Mutations in a minibinder against an N-acetyltransferase domain-containing protein

Target sequence: MKLRAANLNDLESLNDLMFQLHDEHHLQSPQYFKTADEIEQEKSIARYLDNPECLVFVATIDDQIIGFITGHFCELISTVSKPVQMGSIDELYVVVDYRNKGVAERLCQRIEQTFTDYGVTEMFVEVWDVNRSANCLYQKLGFVSHINWLRKPIGDK

Starting binder: SPSNEPLDFTGLSDAEARRLVARWIANNSRRDGRYADGPEKDADPNSPAYQQARAFVREDLERLDREDEEEEQQ

Predicted structure:
């Protein structure tokens, strides 16, 4: 297995994997997530491949992409907290046959190394609570809860 | 505006150049932390600074990947 930065030649393969990621989320929790077709109309990996603040890394076996991670540098701002220069993990996906083999961990380590090389000292990731596998992975990698967004259904159930 | 001026890499180490680029990005990419869905287009993609930042990051990542491959072969 090899890790490398993605390039424009990877665009079609990455769009396919991003579609699979979003489709899986929708099938697991259709009440929360748009369909992959709907997301594709508004979001493209091409912008991630082109922009200097964006990072895309791929894991390959026999030159086939079996997983990817996206992220970006930014300044995290809010009305109540101090600004933070941070690195965000945005998307992480590993094809089903290669799950639970350390691929996601390797992808996370690769993007962290780049954030570290560029002087970033804090990383953030937003994880939906229903995504138990992602929550477990990030806790194992040393992420801790930062902000909790709580919801409560109200009215007649 | 200052965000559109060319970046000056003269005399910088790799680490200094990376921090120059990261600082330029921070000044031109700001997010509400509740949702980080990708870059906000505050900078002109045709500006010298944007083109330099894009080229720098791309080349730097390619170089790091070549170094990793060489280490794996040793």
């Amino acid at each position: 297995m090899k890790l490398r930065a993605a390039n424009l030649n990877d665009l079609e393969s990455l769009n396919d994997l991003m579609f699979q990621l979003h489709d899986e989320h929708h099938l697991q929790s259709p009440q929360y997530f748009k369909t992959a077709d709907e997301i594709e109309q508004e979001k493209s990996i091409a912008r991630y491949l082109d922009n200097p603040e964006c990072l895309v890394f791929v894991a390959t076996i026999d030159d086939q992409i079996i997983g990817f991670i996206t992220g970006h540098f930014c300044e995290l701002i809010s009305t109540v907290s101090k600004p933070v220069q941070m690195g965000s993990i945005d998307e992480l996906y590993v094809v089903v046959d290669y799950r639970n083999k350390g691929v996601a961990e390797r992808l996370c380590q690769r993007i962290e190394q780049t954030f570290t090389d560029y002087g970033v000292t804090e990383m953030f990731v937003e994880v939906w609570d229903v995504n138990r596998s992602a929550n477990c992975l990030y806790q194992k990698l040393g992420f801790v809860s930062h902000i909790n967004w709580l919801r409560k259904p109200i009215g007649d159930k | 505006s200052p965000s559109n001026e060319p970046l000056d890499f003269t005399g910088l180490s790799d680490a200094e150049a990376r921090r120059l680029v990261a600082r330029w990005i921070a000044n031109n990419s700001r997010r509400d932390g509740r949702y980080a869905d990708g870059p906000e287009k505050d900078a002109d993609p045709n500006s010298p600074a944007y083109q330099q930042a894009r080229a720098f990051v791309r080349e730097d990542l390619e170089r790091l990947d070549r170094e990793d491959e060489e280490e794996e072969q040793q």

All structures and outcomes here are computed predictions, with no experimental check.

Trial 1. Does the binder bind the target better with A17→R + D32→E? Result: No, it is predicted to bind worse, so the starting binder remains the parent sequence. Position 17, in helix 1, has no steady target contact with either side chain. In the loop, the longer E32 reaches target I77, which D32 only grazes, and binder P39 gains a hydrogen bond to target R47. Binder A26 loses target Q85, but these small shifts do not clearly explain the decline.

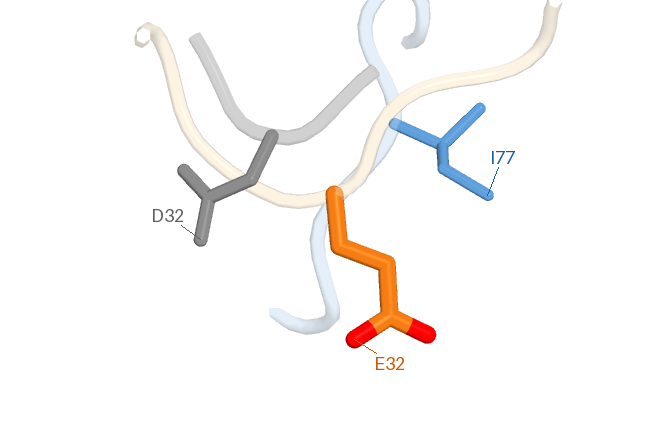
D32→E beside target I77, with the old side chain gray, the new one orange and the target blue. Throughout, dashed lines are the polar contacts of just the one model drawn; some don't hold up in repeat predictions, and the text doesn't count them.

Trial 2. After R18→Q + I25→V + R30→K + R34→E, how well does this binder bind? Result: Probably less well, and the mutations are dropped. In the parent sequence, R18 lies against target D117 and Y118, I25 against target E53 and F73, and R30 forms a salt bridge with target E75. The mutant has no reliable modelled placement. Shorter side chains may weaken these contacts, and E34 may repel nearby target E126.

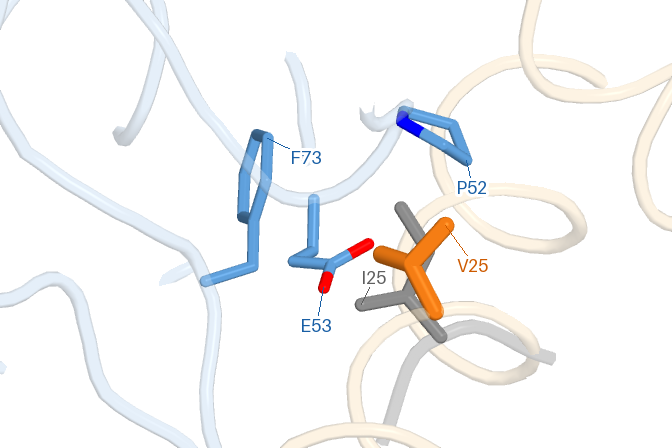
I25→V with target P52, E53 and F73.

Trial 3. What does R18→Y + A22→Y + A26→Y + G38→I do to binding? Result: It weakens predicted binding, and the parent sequence stays. Before mutation, A22 and A26 in helix 1 touch target Y118 and Q85, respectively. Three tyrosines could crowd this helix face, and isoleucine could restrict the loop at 38. The new arrangement is uncertain, so no single mutation can be blamed.

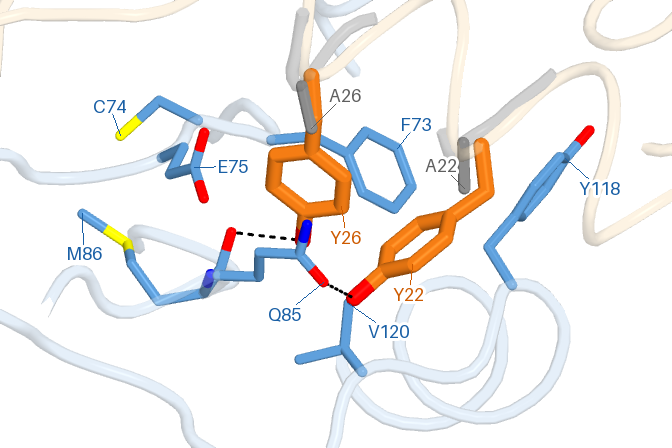
A26→Y + A22→Y with target residues including F73, Q85 and Y118.

Trial 4. Is R19→E + D32→M + R34→F + D37→A likely to hurt the interaction? Result: Yes, it is predicted to hurt, and the set is discarded. R19 in helix 1 and the three loop residues only brush the target, and the mutant cannot be placed with confidence. The contacts do not explain the loss, though altering four charged residues might disturb the binder's own shape.

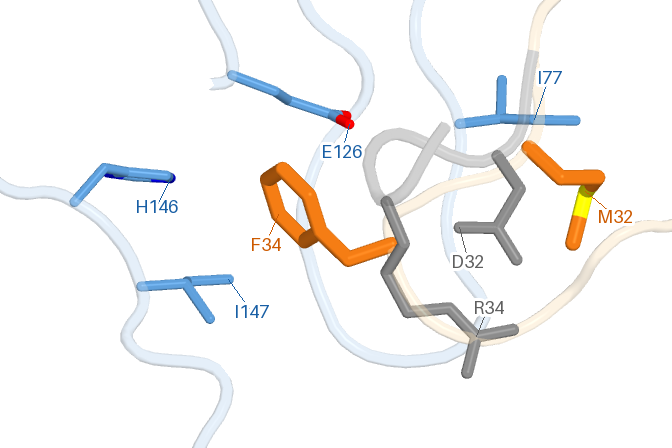
R34→F + D32→M with target I77, E126, H146 and I147.

Trial 5. If we introduce P39→D + L61→N, should we expect the binder to improve? Result: No, expect a large decline, leaving the parent sequence in place. Binder L61 in helix 2 rests on the nonpolar target residues A5 and F57, while loop residue P39 meets target Y48, E53 and C54. No dependable complex emerges. Plausibly, polar asparagine suits the nonpolar patch poorly and aspartate is unwelcome near target E53.

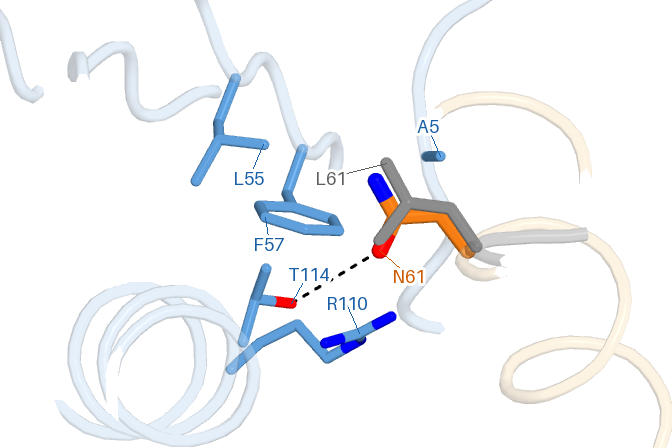
L61→N with target A5, L55, F57, R110 and T114.

Trial 6. Should we worry that S29→D + R54→K + R58→N + D65→I might damage binding? Result: Yes, binding is predicted to worsen, and nothing is kept. In helix 2 of the parent sequence, R54 and D65 form salt bridges with target D50 and R110, and each also hydrogen-bonds to the target backbone. Isoleucine can supply neither polar contact of D65, and D29 could bring negative charge near target E75. Both explanations are tentative because the mutant's position is unresolved.

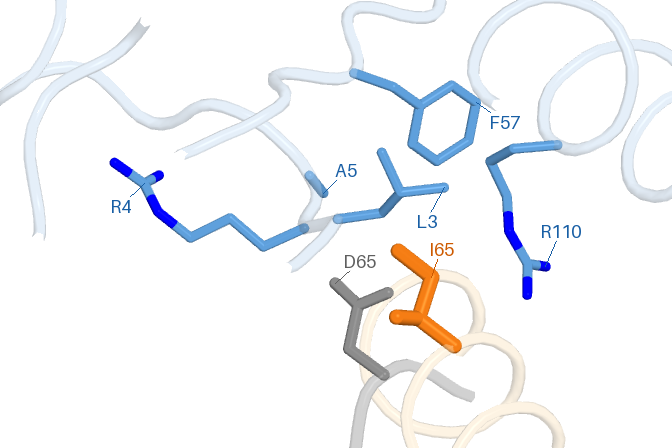
D65→I with target L3, R4, A5, F57 and R110.

Trial 7. Does the binder bind better with R23→H + I25→Q + P39→A + Y50→F? Result: No, predicted binding is worse, and the parent sequence stands. Binder Q25 keeps target E53 and F73 and adds a hydrogen bond to the backbone of target P52. However, A39 loses proline's packing, and F50 lacks tyrosine's hydrogen bond to target N51. Binder Y35 and R54 also lose hydrogen bonds. These losses may outweigh the gains, which include new bonds from binder A26 and N28.

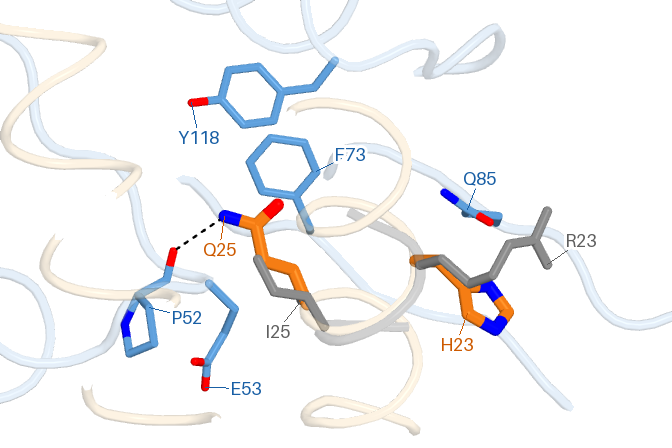
I25→Q + R23→H with target P52, E53, F73, Q85 and Y118.

Trial 8. After R31→L + F56→D, how well does the binder bind? Result: It is predicted to bind far less well, so neither mutation is kept. Binder R31 pairs its backbone with those of target E75 and I77, and F56 in helix 2 leans on target Y118. The mutant has no trustworthy binding geometry. Replacing an aromatic contact with a charge seems costly, although a disturbed loop could also contribute.

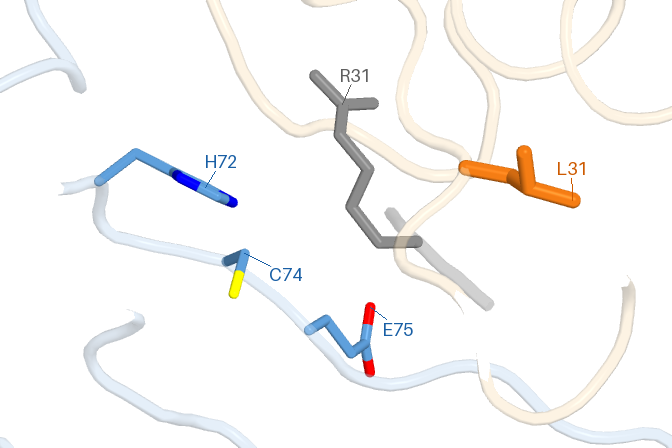
R31→L with target H72, C74 and E75.

Trial 9. What does A26→F + L64→M do to binding? Result: It strengthens predicted binding, and this design becomes the parent sequence. Where A26 touches only target Q85, the phenyl ring spreads across target F73, C74, E75, Q85 and V120. In helix 2, M64 settles against target R110 and D117, which leucine scarcely reaches. Binder E72 gains a salt bridge with target R106, while binder S29 and Y35 each lose a contact. Filling spare room at 26 is a plausible cause, but the two mutations are not tested separately.

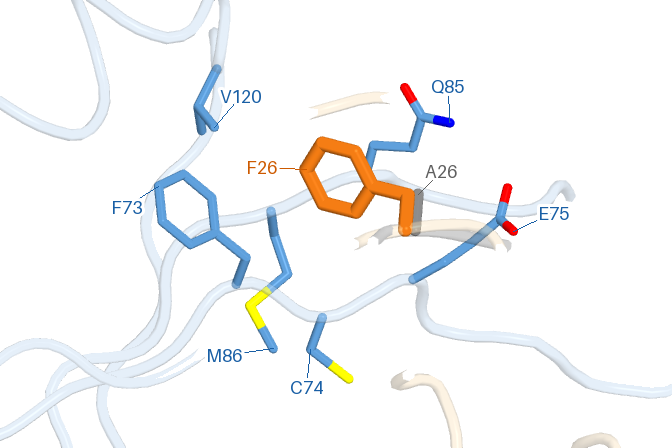
A26→F with target F73, C74, E75, Q85, M86 and V120.

Trial 10. Is R18→M + I25→K + R30→K + E69→Y likely to hurt the interaction? Result: Yes, the predicted harm is large, and the set is dropped. With no convincing model of the new complex, only the old contacts offer clues. M18 removes a positive charge beside target D117, K25 introduces one where isoleucine meets target F73, and K30 may not reproduce arginine's fit against target E75 and I77. Binder E69 has little contact to lose.

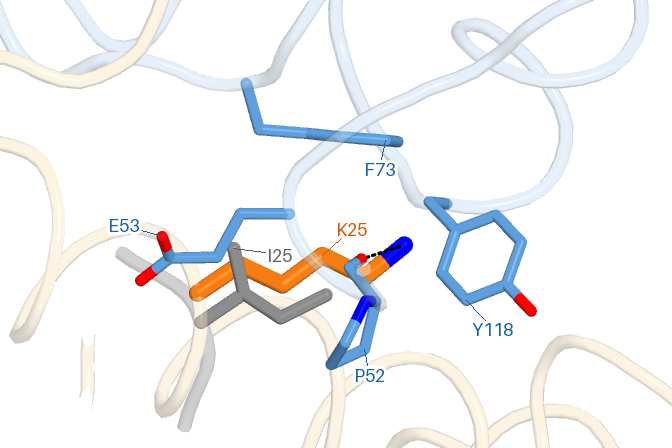
I25→K with target P52, E53, F73 and Y118.

Trial 11. If we introduce R18→G + R34→N + V57→Y + L61→I, should we expect improvement? Result: No, expect a steep decline, so the parent sequence is unchanged. Glycine removes the side chain that meets target D117 and Y118 and may loosen helix 1. In helix 2, tyrosine may be too bulky beside target Y118, and isoleucine's different branching may spoil leucine's fit against target A5, F57 and T114. The modelled placement is too uncertain to separate these possibilities.

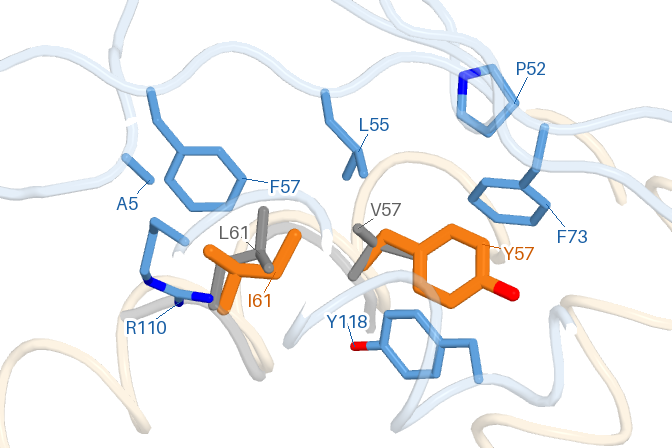
L61→I + V57→Y with target residues including A5, P52, F57, F73 and Y118.

Trial 12. Is there reason to fear for binding with D32→R + F56→W? Result: Yes, binding is predicted to worsen, and neither mutation carries forward. Binder R32 reaches target I77, where aspartate has no steady contact, and W56 keeps phenylalanine's contact with target Y118. Binder S29 and L61 also gain contacts, while R19 loses target G119. The contacts give no clear reason for the decline, a reminder that added packing need not help.

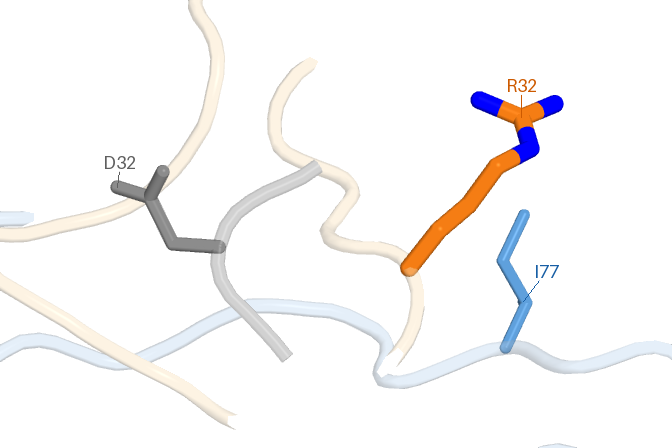
D32→R beside target I77, with the old binder laid onto the new pose.

Trial 13. Does the binder bind better with R19→F + F26→H + R34→N + D60→L? Result: No, it is predicted to bind far worse, and the parent sequence stays. Leucine cannot make the side-chain hydrogen bond from binder D60 to target Y118. The smaller, more polar histidine may cover target F73 and V120 less well, and F19 alters a residue touching target G119. These remain inferences, since the mutant finds no well-defined position.

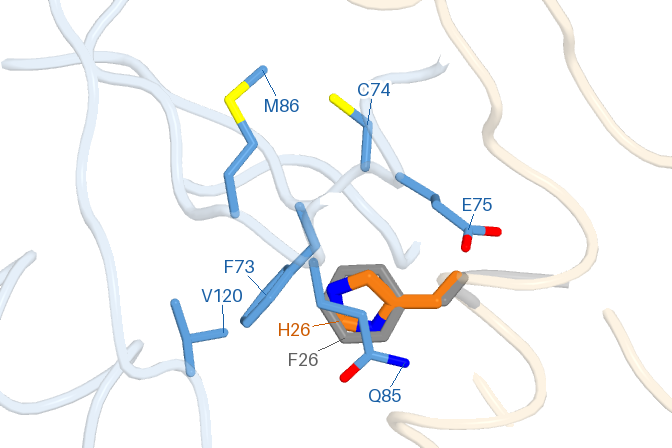
F26→H with target F73, C74, E75, Q85, M86 and V120.

Trial 14. After S29→F + R31→G + Y50→F + V57→M, how well does the binder bind? Result: It is predicted to bind better, and all four mutations enter the parent sequence. F29 keeps serine's contact with target E53 and adds a backbone hydrogen bond to target E75. Binder R31 has no steady contact going into this trial, whereas G31 bonds to the backbones of target E75 and I77, perhaps helped by glycine's flexibility. The long, pliable M57 reaches target P52 and F73 as well as Y118, valine's only partner. F50 trades a hydrogen bond to target N51 for packing. No mutation earns sole credit, and Y50→F also appears in the poorer design of trial 7.

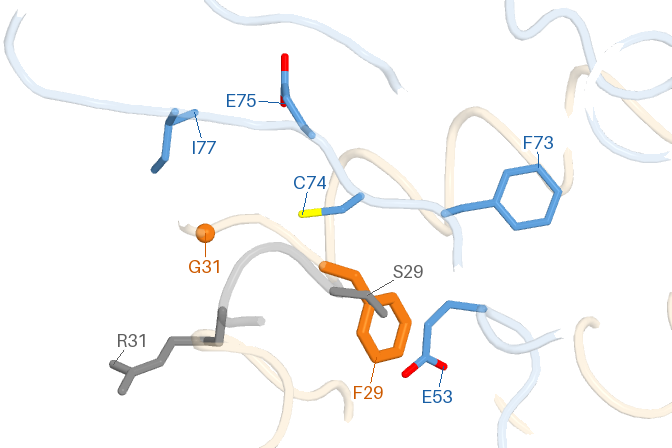
R31→G + S29→F with target E53, F73, C74, E75 and I77.

Trial 15. What does F26→Y + F29→T + D68→H + E69→D do to binding? Result: It weakens modelled binding, and the set is discarded. Binder Y26 gains a hydrogen bond to the backbone of target M86 but loses target E75 and V120. The backbone bonds from binder positions 29 and 31 disappear, and the shorter D69 loses the salt bridge to target K2. Binder position 68 stays peripheral. The new bond probably cannot repay these losses.

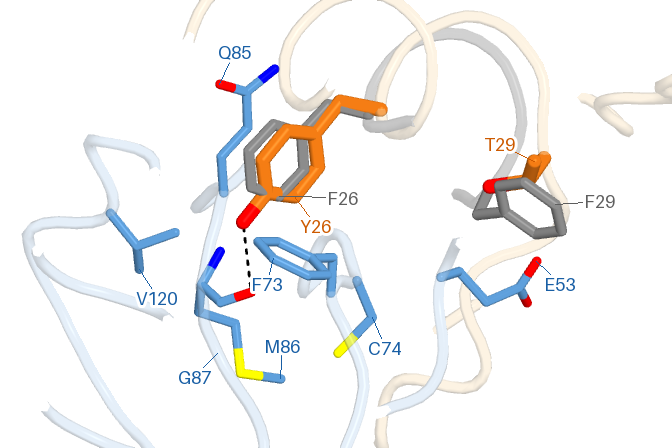
F26→Y + F29→T with target residues including E53, F73, M86 and V120.

Trial 16. Is F26→R + Y35→H + R54→K + L61→Y likely to hurt the interaction? Result: Yes, a large loss is predicted, and the parent sequence stands. Of phenylalanine's partners, R26 retains only target Q85, and binder F29 and G31 lose their backbone bonds to target E75. H35 leaves target Y48, while K54 keeps the salt bridge to target D50 without the backbone hydrogen bond. Y61 exchanges target F57 for L55 and Y118. The damage probably comes from several places at once.

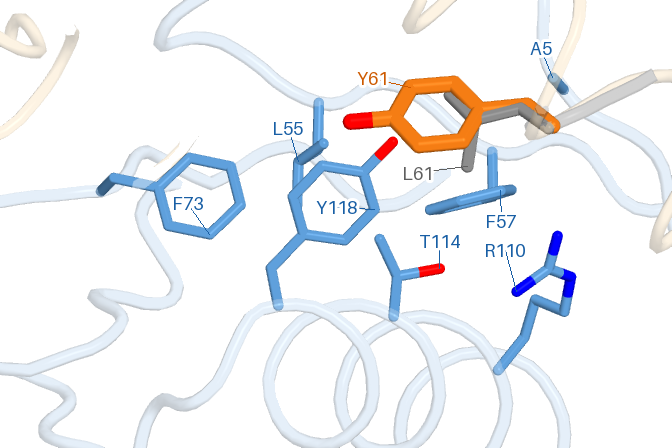
L61→Y with target residues including A5, L55, F57, T114 and Y118.

The best design comes from trial 14 and carries A26→F + S29→F + R31→G + Y50→F + V57→M + L64→M. It is predicted to bind far better than the starting binder, with a confidently modelled interface.

Final binder: SPSNEPLDFTGLSDAEARRLVARWIFNNFRGDGRYADGPEKDADPNSPAFQQARAFMREDLERMDREDEEEEQQ

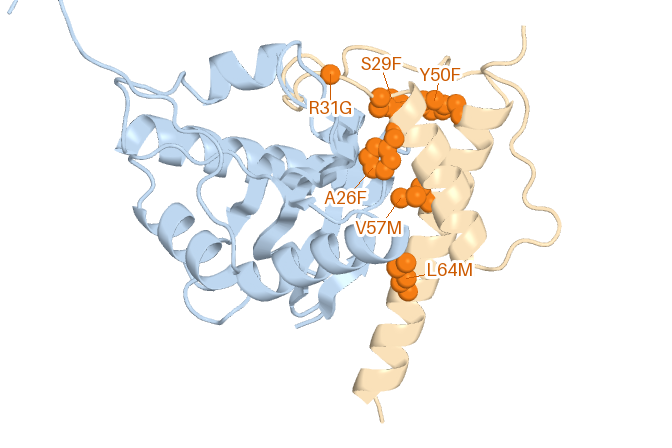
The final complex, with the target pale blue, the binder pale orange and side chains that differ from the start as orange spheres.

The predictions favor nonpolar side chains around target P52, F73 and Y118: on the binder, isoleucine at 25, phenylalanine at 26 and 56, and flexible methionine at 57. They also favor leucine at 61 against target A5 and F57, and methionine at 64 along target R110 and D117. The binder loop does best with its backbone paired to target E75 and I77, as it is with F29 and G31.

Around this core, the favored design keeps binder R18 against target D117 and Y118, and the hydrogen bond from binder D60 to target Y118. Complementary charges complete the interface, with binder R30, R34, R54, D65, E69 and E72 meeting target E75, E126, D50, R110, K2 and R106, respectively.

The predictions argue against polar or charged residues at binder positions 25, 26, 56 and 61, against replacing binder R18 or L61, and against changes that unpair the loop. Because every trial combines mutations, these preferences are inferred from patterns across designs.